The target is a protein-tyrosine-phosphatase from the PVC group of bacteria. The site addressed here by a 65-residue minibinder consists mostly of loops, with a few residues contributed by helices.

Target sequence, which may be one domain of the protein: MKSILFVCTGNTCRSPMAEALFRHRIGEEANWNAASAGIYAASGEPASDNAIEALRELEIDLANHQSQPLTTNLVKGADLIVAMTESHQSHIVGSFPEVEHKVFLIKSFGTSKVPADISDPFGGSLNTYERTRDEIDRALSDLILFIRTGKP

Starting binder sequence: MSLEELKREFFRKLFREKGLENPFENVRKLIKEFLEEYGIDKKEFPPGSMDKFIEIFEEVLREFQ

This is the structural model for those sequences.
């Protein structure tokens, strides 16, 4: 069993959606566990209402998400750490330099030389969250292909 | 005063009052405190606001180091 950890700022918007979308797409037989955490997160906060609603449109239930801070135990236990933005990646590597080799930008699994960040939906409408959800889902396609085929 | 200047003032005050180590626990609560302190309607806080808020926080933190 391998583990993947998605990381954003508050663990209420982007990384909960990434965790849930990954789990939904990879399926139960894939030998991968998904989790998410936030660099500046409290424990036990729900995902934002718009994140919950955006995923409900895909029949994915995010209503029981509970936020958690990025901790040493989570970082050490993950086989892959996937950051939503370059800023998140830099923060993770700065805080835990020993794990740099397993920290990737979510959009870095495609062919782009300069992968873009996942848009920050905070403060936005449901439509904004839907756009961010779709960005994440597209990026997950390349990540999942990498996991399934791109061994070492 | 622009929103960016208000954020910088807010963070400088935060660091003076709380120090540089773990000055807050929760970014959502800190944004709420910022909006309340300056009487800012959250409708004036556009999409992308969390990343920008943290970017400015980290810039101000570097000024103290």
């Amino acid at each position: 069993m391998k583990s993947i950890l998605f990381v954003c700022t508050g663990n209420t918007c982007r990384s909960p959606m990434a965790e849930a979308l990954f789990r939904h797409r990879i399926g139960e037989e894939a030998n991968w566990n998904a989790a998410s955490a936030g660099i500046y997160a409290a424990s036990g906060e729900p995902a934002s209402d718009n994140a919950i609603e955006a995923l409900r449109e895909l029949e994915i239930d995010l209503a029981n998400h509970q936020s958690q801070p990025l901790t040493t135990n989570l970082v050490k236990g993950a086989d892959l750490i996937v950051a939503m933005t370059e800023s998140h990646q830099s923060h993770i590597v700065g805080s835990f330099p020993e794990v740099e080799h397993k920290v990737f930008l979510i959009k870095s699994f495609g062919t782009s030389k300069v992968p873009a960040d996942i848009s920050d939906p905070f403060g936005g409408s449901l439509n904004t969250y839907e756009r961010t959800r779709d960005e994440i889902d597209r990026a997950l396609s390349d990540l999942i292909l990498f996991i399934r085929t791109g061994k070492p | 005063m622009s929103l960016e200047e208000l954020k910088r003032e807010f963070f400088r005050k935060l660091f003076r009052e709380k120090g540089l180590e773990n000055p807050f626990e929760n970014v959502r609560k800190l944004i709420k405190e910022f909006l309340e302190e300056y009487g800012i309607d959250k409708k004036e806080f556009p999409p992308g606001s969390m990343d920008k808020f943290i970017e400015i926080f980290e810039e101000v933190l570097r000024e103290f180091q």

In the starting complex, binder Val27, Met50 and Ile54 gather around target Thr9, while binder Phe24, Ile54 and Phe57 meet target Tyr40. Binder Ile31, Phe45 and Met50 lie against target Phe122. Binder residues 48–51 hydrogen-bond through their backbone to target Asp120, and Asp51 forms a salt bridge with target Arg14.

All structures and binding outcomes here are predictions, with no experimental measurements behind them. Each design is compared with the baseline, the best sequence up to that point, and substitutions always refer to the binder.

## Design 1: Pro47→Ala and Glu58→Met

With Pro47→Ala and Glu58→Met together, predicted binding is greatly reduced. Pro47, in a loop, originally rests against target Gly124 and Thr128, and Glu58 in helix 3 hydrogen-bonds to target Tyr40. The variant cannot be placed reliably, and this design alone cannot separate the two effects.

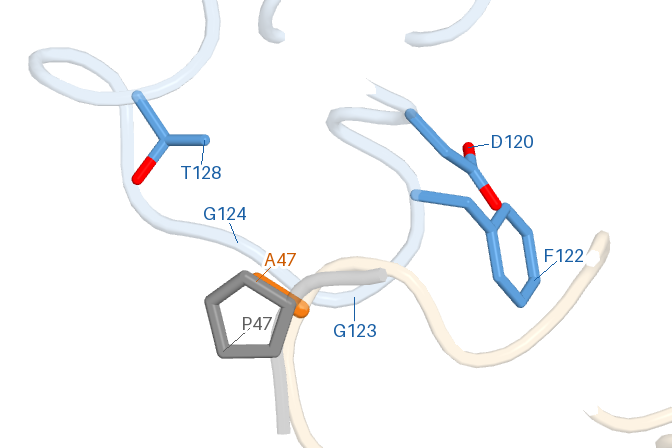
Pro47→Ala near target Gly124 and Thr128, with the old side chain in gray, the new one in orange and target residues in blue. Here and below, any dashes link polar atoms that lie close in one sampled model; some don't hold up in repeat predictions, and the text doesn't count them.

## Design 2: Lys32→Arg

Lys32→Arg leaves predicted binding essentially unchanged, and the baseline stands. This helix 2 position keeps its positive charge, and neither side chain consistently reaches the target.

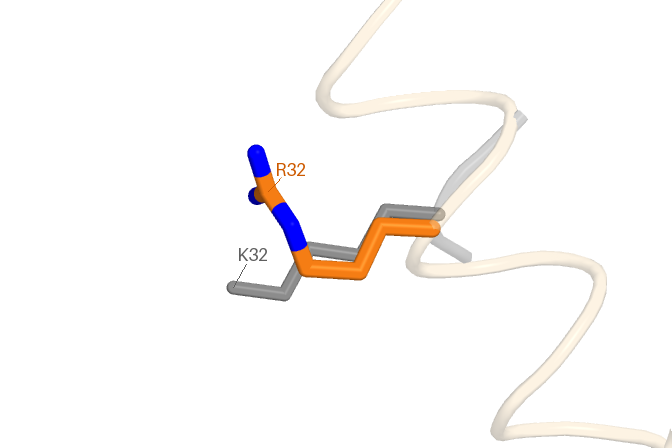
Lys32→Arg, with no target residue near enough to draw.

## Design 3: Asp51→His

Asp51→His is strongly disfavored by the calculation. In helix 3, Asp51 pairs with target Arg14 while lying against the like-charged target Asp120. Histidine yields no dependable complex, plausibly because it lacks the negative charge that complements the arginine.

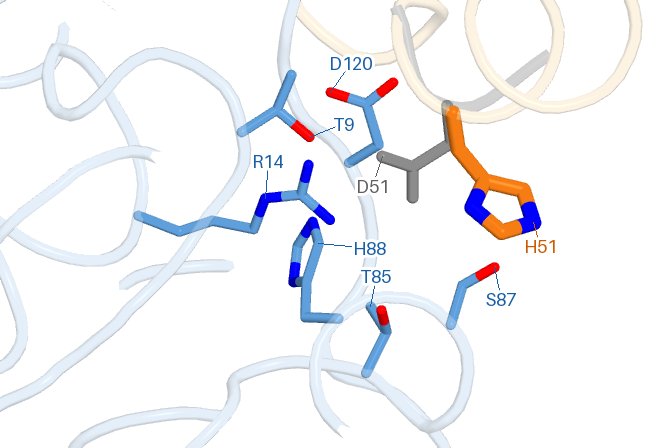
Asp51→His laid onto the baseline pose, near target Arg14, His88 and Asp120.

## Design 4: Met50→Arg and Ile54→Lys

Combining Met50→Arg with Ile54→Lys sharply reduces predicted binding. Both original helix 3 residues touch target Thr9, with Met50 also reaching target Phe122 and Ile54 target Tyr40. No reliable arrangement emerges for the variant. Burying charges in this largely nonpolar patch is probably costly, although neither substitution is tested alone.

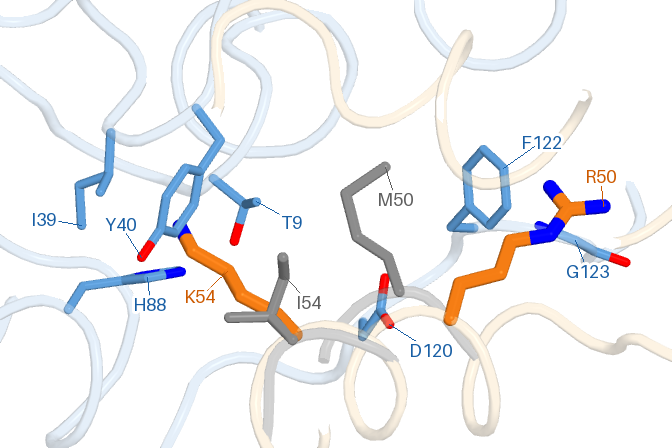
Met50→Arg and Ile54→Lys laid onto the baseline pose, near target Thr9, Tyr40 and Phe122.

## Design 5: Leu61→Lys

Leu61→Lys improves predicted binding and enters the baseline. Neither residue at this helix 3 position makes lasting contact with the target, and binder Phe45 loses its packing against target Phe122. The contacts do not explain the gain.

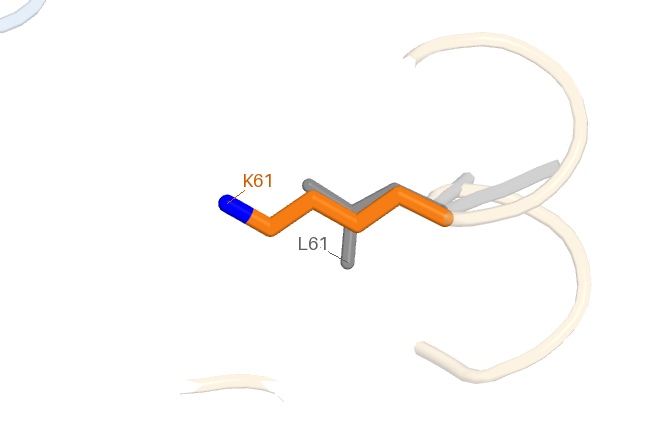
Leu61→Lys, with no target residue within drawing distance.

## Design 6: Pro47→Ala

Pro47→Ala alone is favored by the calculation and is carried forward. Whereas proline presses against target Gly124 and Thr128, alanine only grazes target residues 120–124 and Thr128. Binder Val27 also gains packing against target Tyr40, so a smaller, less constrained loop residue may let the binder settle differently. The result casts suspicion on Glu58→Met in design 1, although the baseline has since changed.

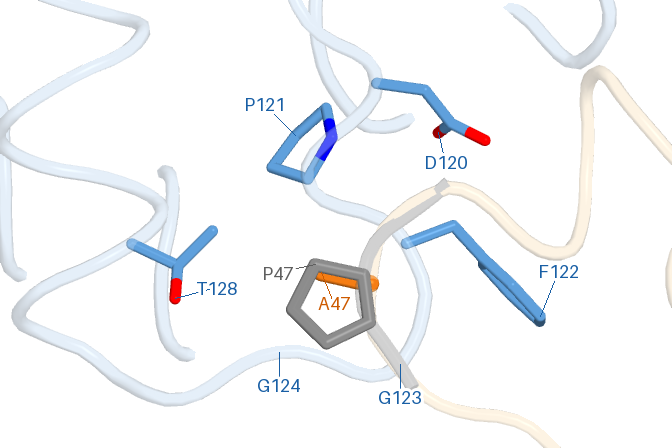
Pro47→Ala beside target Asp120 through Gly124 and Thr128.

## Design 7: Glu25→Thr

After Glu25→Thr, predicted binding is reduced. The loop glutamate lightly brushes target Tyr40, Ala41 and Ala42, whereas threonine forms a main-chain hydrogen bond with Ala41. The added bond does not account for the decline, and the baseline keeps Glu25.

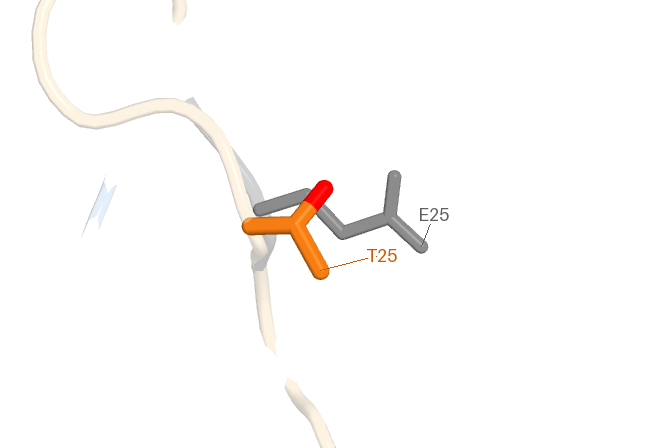
Glu25→Thr, with no target residue close enough to appear.

## Design 8: Asn26→Ile and Asp51→Trp

The pair Asn26→Ile and Asp51→Trp greatly reduces predicted binding. In the baseline, loop residue Asn26 contacts target Ala42 and hydrogen-bonds to target Glu45, while Asp51 bridges to target Arg14. The variant's placement is uncertain. Design 3 suggests that losing Asp51 could suffice, leaving the effect of Ile26 unknown.

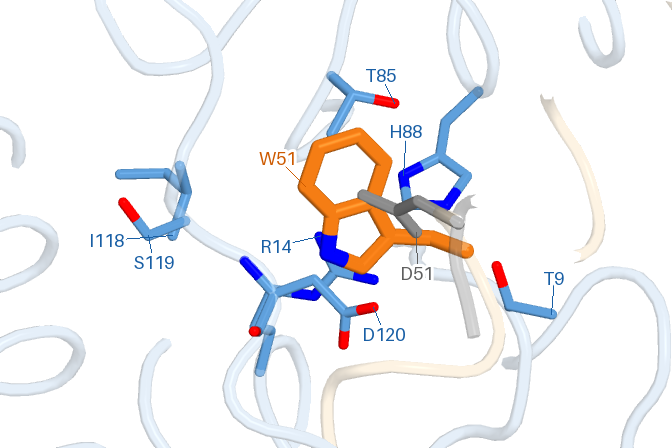
Asp51→Trp laid onto the baseline pose, near target Arg14, His88 and Asp120.

## Design 9: Glu25→Thr and Phe45→Leu

When Glu25→Thr accompanies Phe45→Leu, predicted binding is improved, and both loop substitutions join the baseline. Thr25 again bonds to the backbone of target Ala41, and Leu45, like the phenylalanine before it, only skims target Phe122 and Gly123. Binder Ser49 gains a main-chain hydrogen bond with target Phe122, while binder Glu58 loses its bond to target Tyr40. Since Thr25 alone is disfavored, Leu45 appears to make the difference, perhaps by letting the loop adjust. Whether it helps without Thr25 is untested.

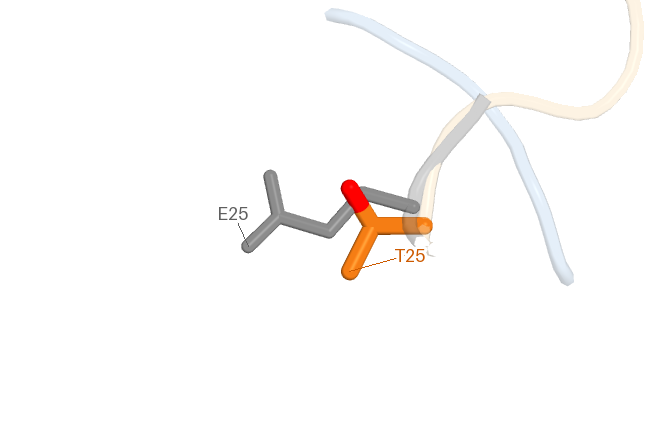
Glu25→Thr, with no target residue near enough to show.

## Design 10: Arg28→Gln and Lys32→Arg

Arg28→Gln with Lys32→Arg, both in helix 2, is disfavored by the calculation. Arg28 lies against target Thr12 and forms a salt bridge with target Glu45, whereas glutamine offers only a hydrogen bond to Thr12. Position 32 still makes no persistent contact, so the lost charge pair is the likelier cause.

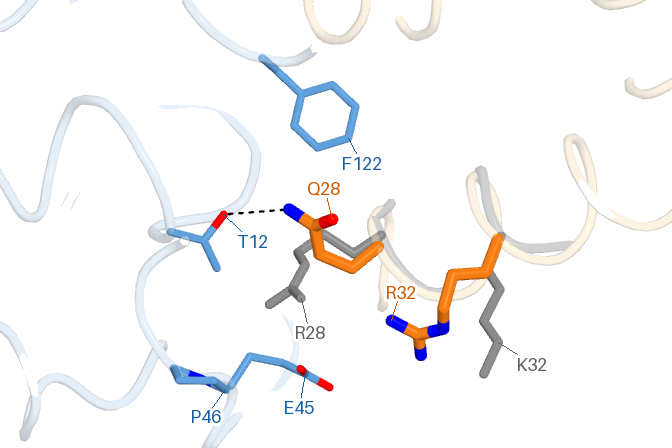
Arg28→Gln and Lys32→Arg, shown with target Thr12 and Glu45.

## Design 11: Phe24→Tyr

Phe24→Tyr reduces predicted binding. The loop phenylalanine rests on target Tyr40, but tyrosine holds no stable contact, possibly because its hydroxyl is poorly accommodated. Binder Phe57 and Glu58 regain contact with Tyr40, evidently without compensating.

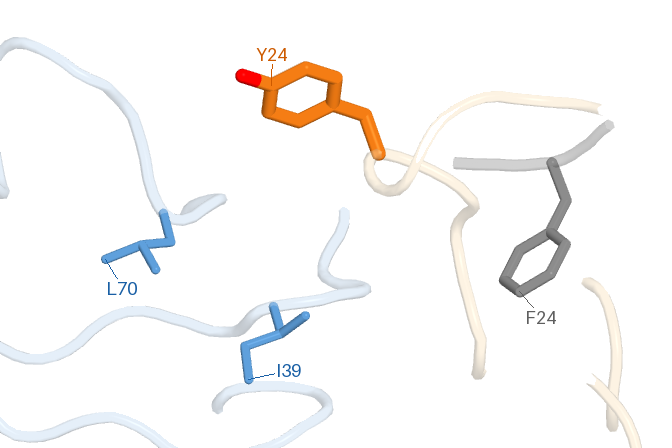
Phe24→Tyr near target Ile39 and Leu70, with the old binder laid onto the new pose.

## Design 12: Gly48→His

Gly48→His brings a large reduction in predicted binding. The loop's main-chain hydrogen bonds to target Asp120 and Phe122 persist, and histidine adds packing and hydrogen bonding with Asp120. The contacts thus leave the loss unexplained, although glycine may permit a backbone geometry that becomes strained with a side chain.

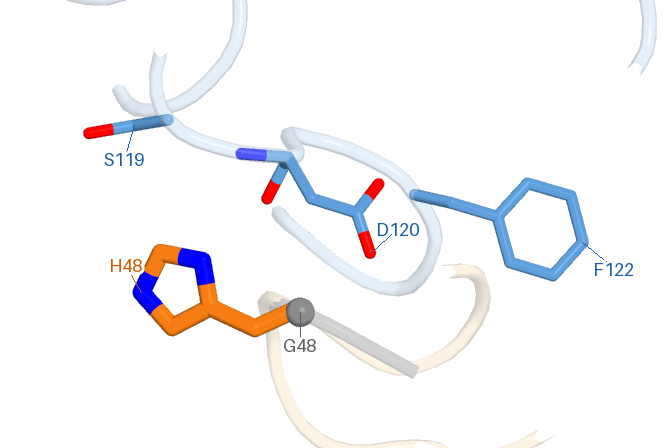
Gly48→His beside target Ser119, Asp120 and Phe122.

## Design 13: Val27→Ile

With Val27→Ile in helix 2, predicted binding is reduced. Isoleucine preserves the packing against target Thr9 and Tyr40 and the main-chain bond to Tyr40. However, binder Phe24 loses contact with that tyrosine as binder Phe57 and Glu58 regain it. This shift resembles design 11 and suggests that the extra bulk disturbs a close fit.

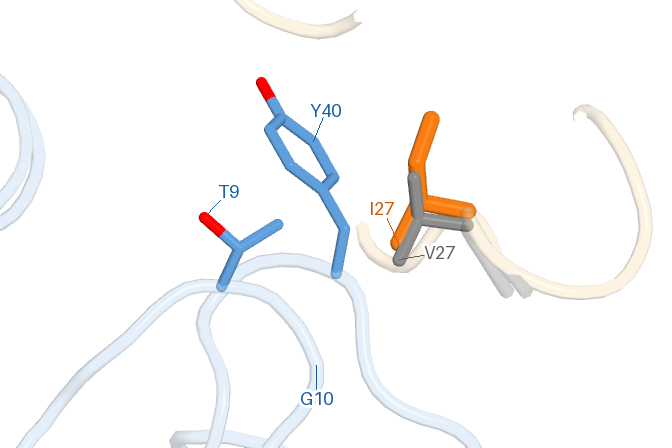
Val27→Ile beside target Thr9, Gly10 and Tyr40.

## Design 14: Arg28→Gln

Arg28→Gln on its own is disfavored by the calculation. A hydrogen bond to target Thr12 again replaces the packing there and the salt bridge to target Glu45, while binder Glu58 recovers its bond to target Tyr40. This substitution can therefore account for design 10, supporting a role for the charge pair.

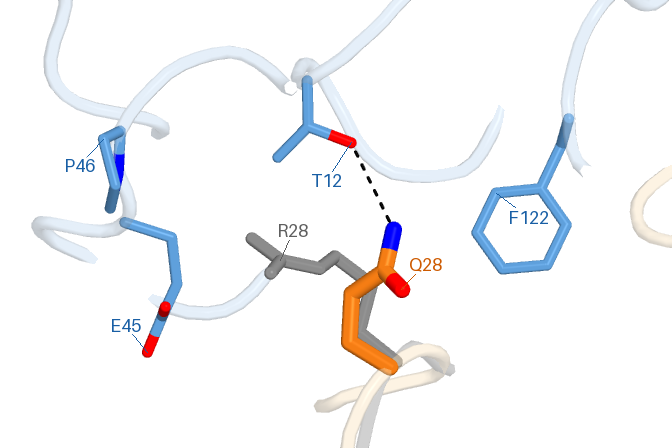
Arg28→Gln near target Thr12, Glu45 and Pro46.

## Design 15: Asp51→Tyr

For Asp51→Tyr, predicted binding is greatly reduced. Tyrosine cannot reproduce the salt bridge to target Arg14, and no trustworthy complex results. Histidine, tryptophan and tyrosine all add bulk as well as removing the charge, so either effect could be responsible.

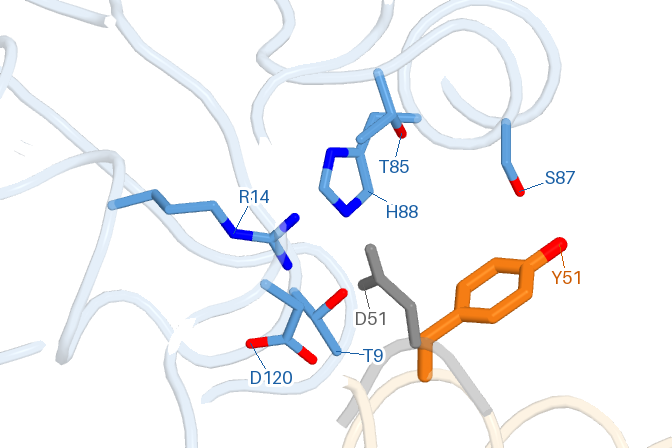
Asp51→Tyr laid onto the baseline pose, near target Arg14, His88 and Asp120.

## Design 16: Val27→Glu

Val27→Glu is heavily disfavored by the calculation. Glutamate gives up valine's contacts with target Thr9 and Tyr40 and meets target Phe122 instead. Binder Asn22 and Thr25 now touch target Tyr40 and Ala42, respectively, while binder Asn26 leaves Ala42 and binder Arg28 leaves target Thr12 and Glu45. A charge in this snug position appears to disrupt the surrounding interface.

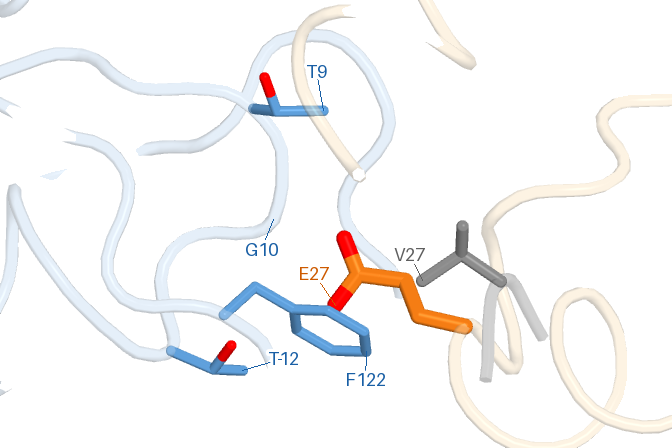
Val27→Glu near target Thr9, Thr12 and Phe122, with the old binder laid onto the new pose.

## The resulting binder and the preferences of the site

Design 9 is the best overall, carrying Glu25→Thr, Phe45→Leu, Pro47→Ala and Leu61→Lys. Its predicted binding is greatly improved over the start, and its interface is modelled with confidence.

Final sequence: MSLEELKREFFRKLFREKGLENPFTNVRKLIKEFLEEYGIDKKELPAGSMDKFIEIFEEVKREFQ

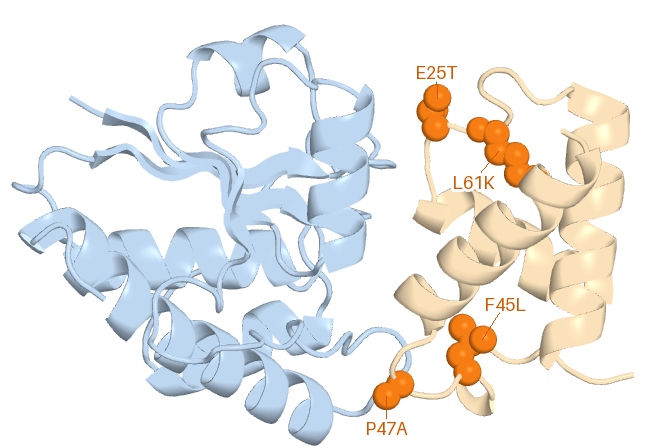
The final complex, with the target in pale blue, the binder in pale orange and side chains that differ from the start as orange spheres.

The predictions favor keeping the central contacts and adjusting their periphery, with alanine at binder position 47, lysine at 61, and leucine at 45 together with threonine at 25. Against target Thr9, Tyr40 and Phe122, they favor a nonpolar binder surface of Phe24, Val27, Ile31, Met50 and Ile54, although Ile31 is untested and the last two are tested only jointly. They also favor binder Asp51 opposite target Arg14, binder Arg28 opposite target Glu45, and glycine at 48, within the backbone segment that bonds to target Asp120 and Phe122.

The calculations argue against charges in the nonpolar patch, bulky rings at 48 or 51, and neutral glutamine at 28. Even an added hydroxyl at 24 or an extra carbon at 27 is disfavored, suggesting that close fit and complementary charge matter more at this site than additional contacts.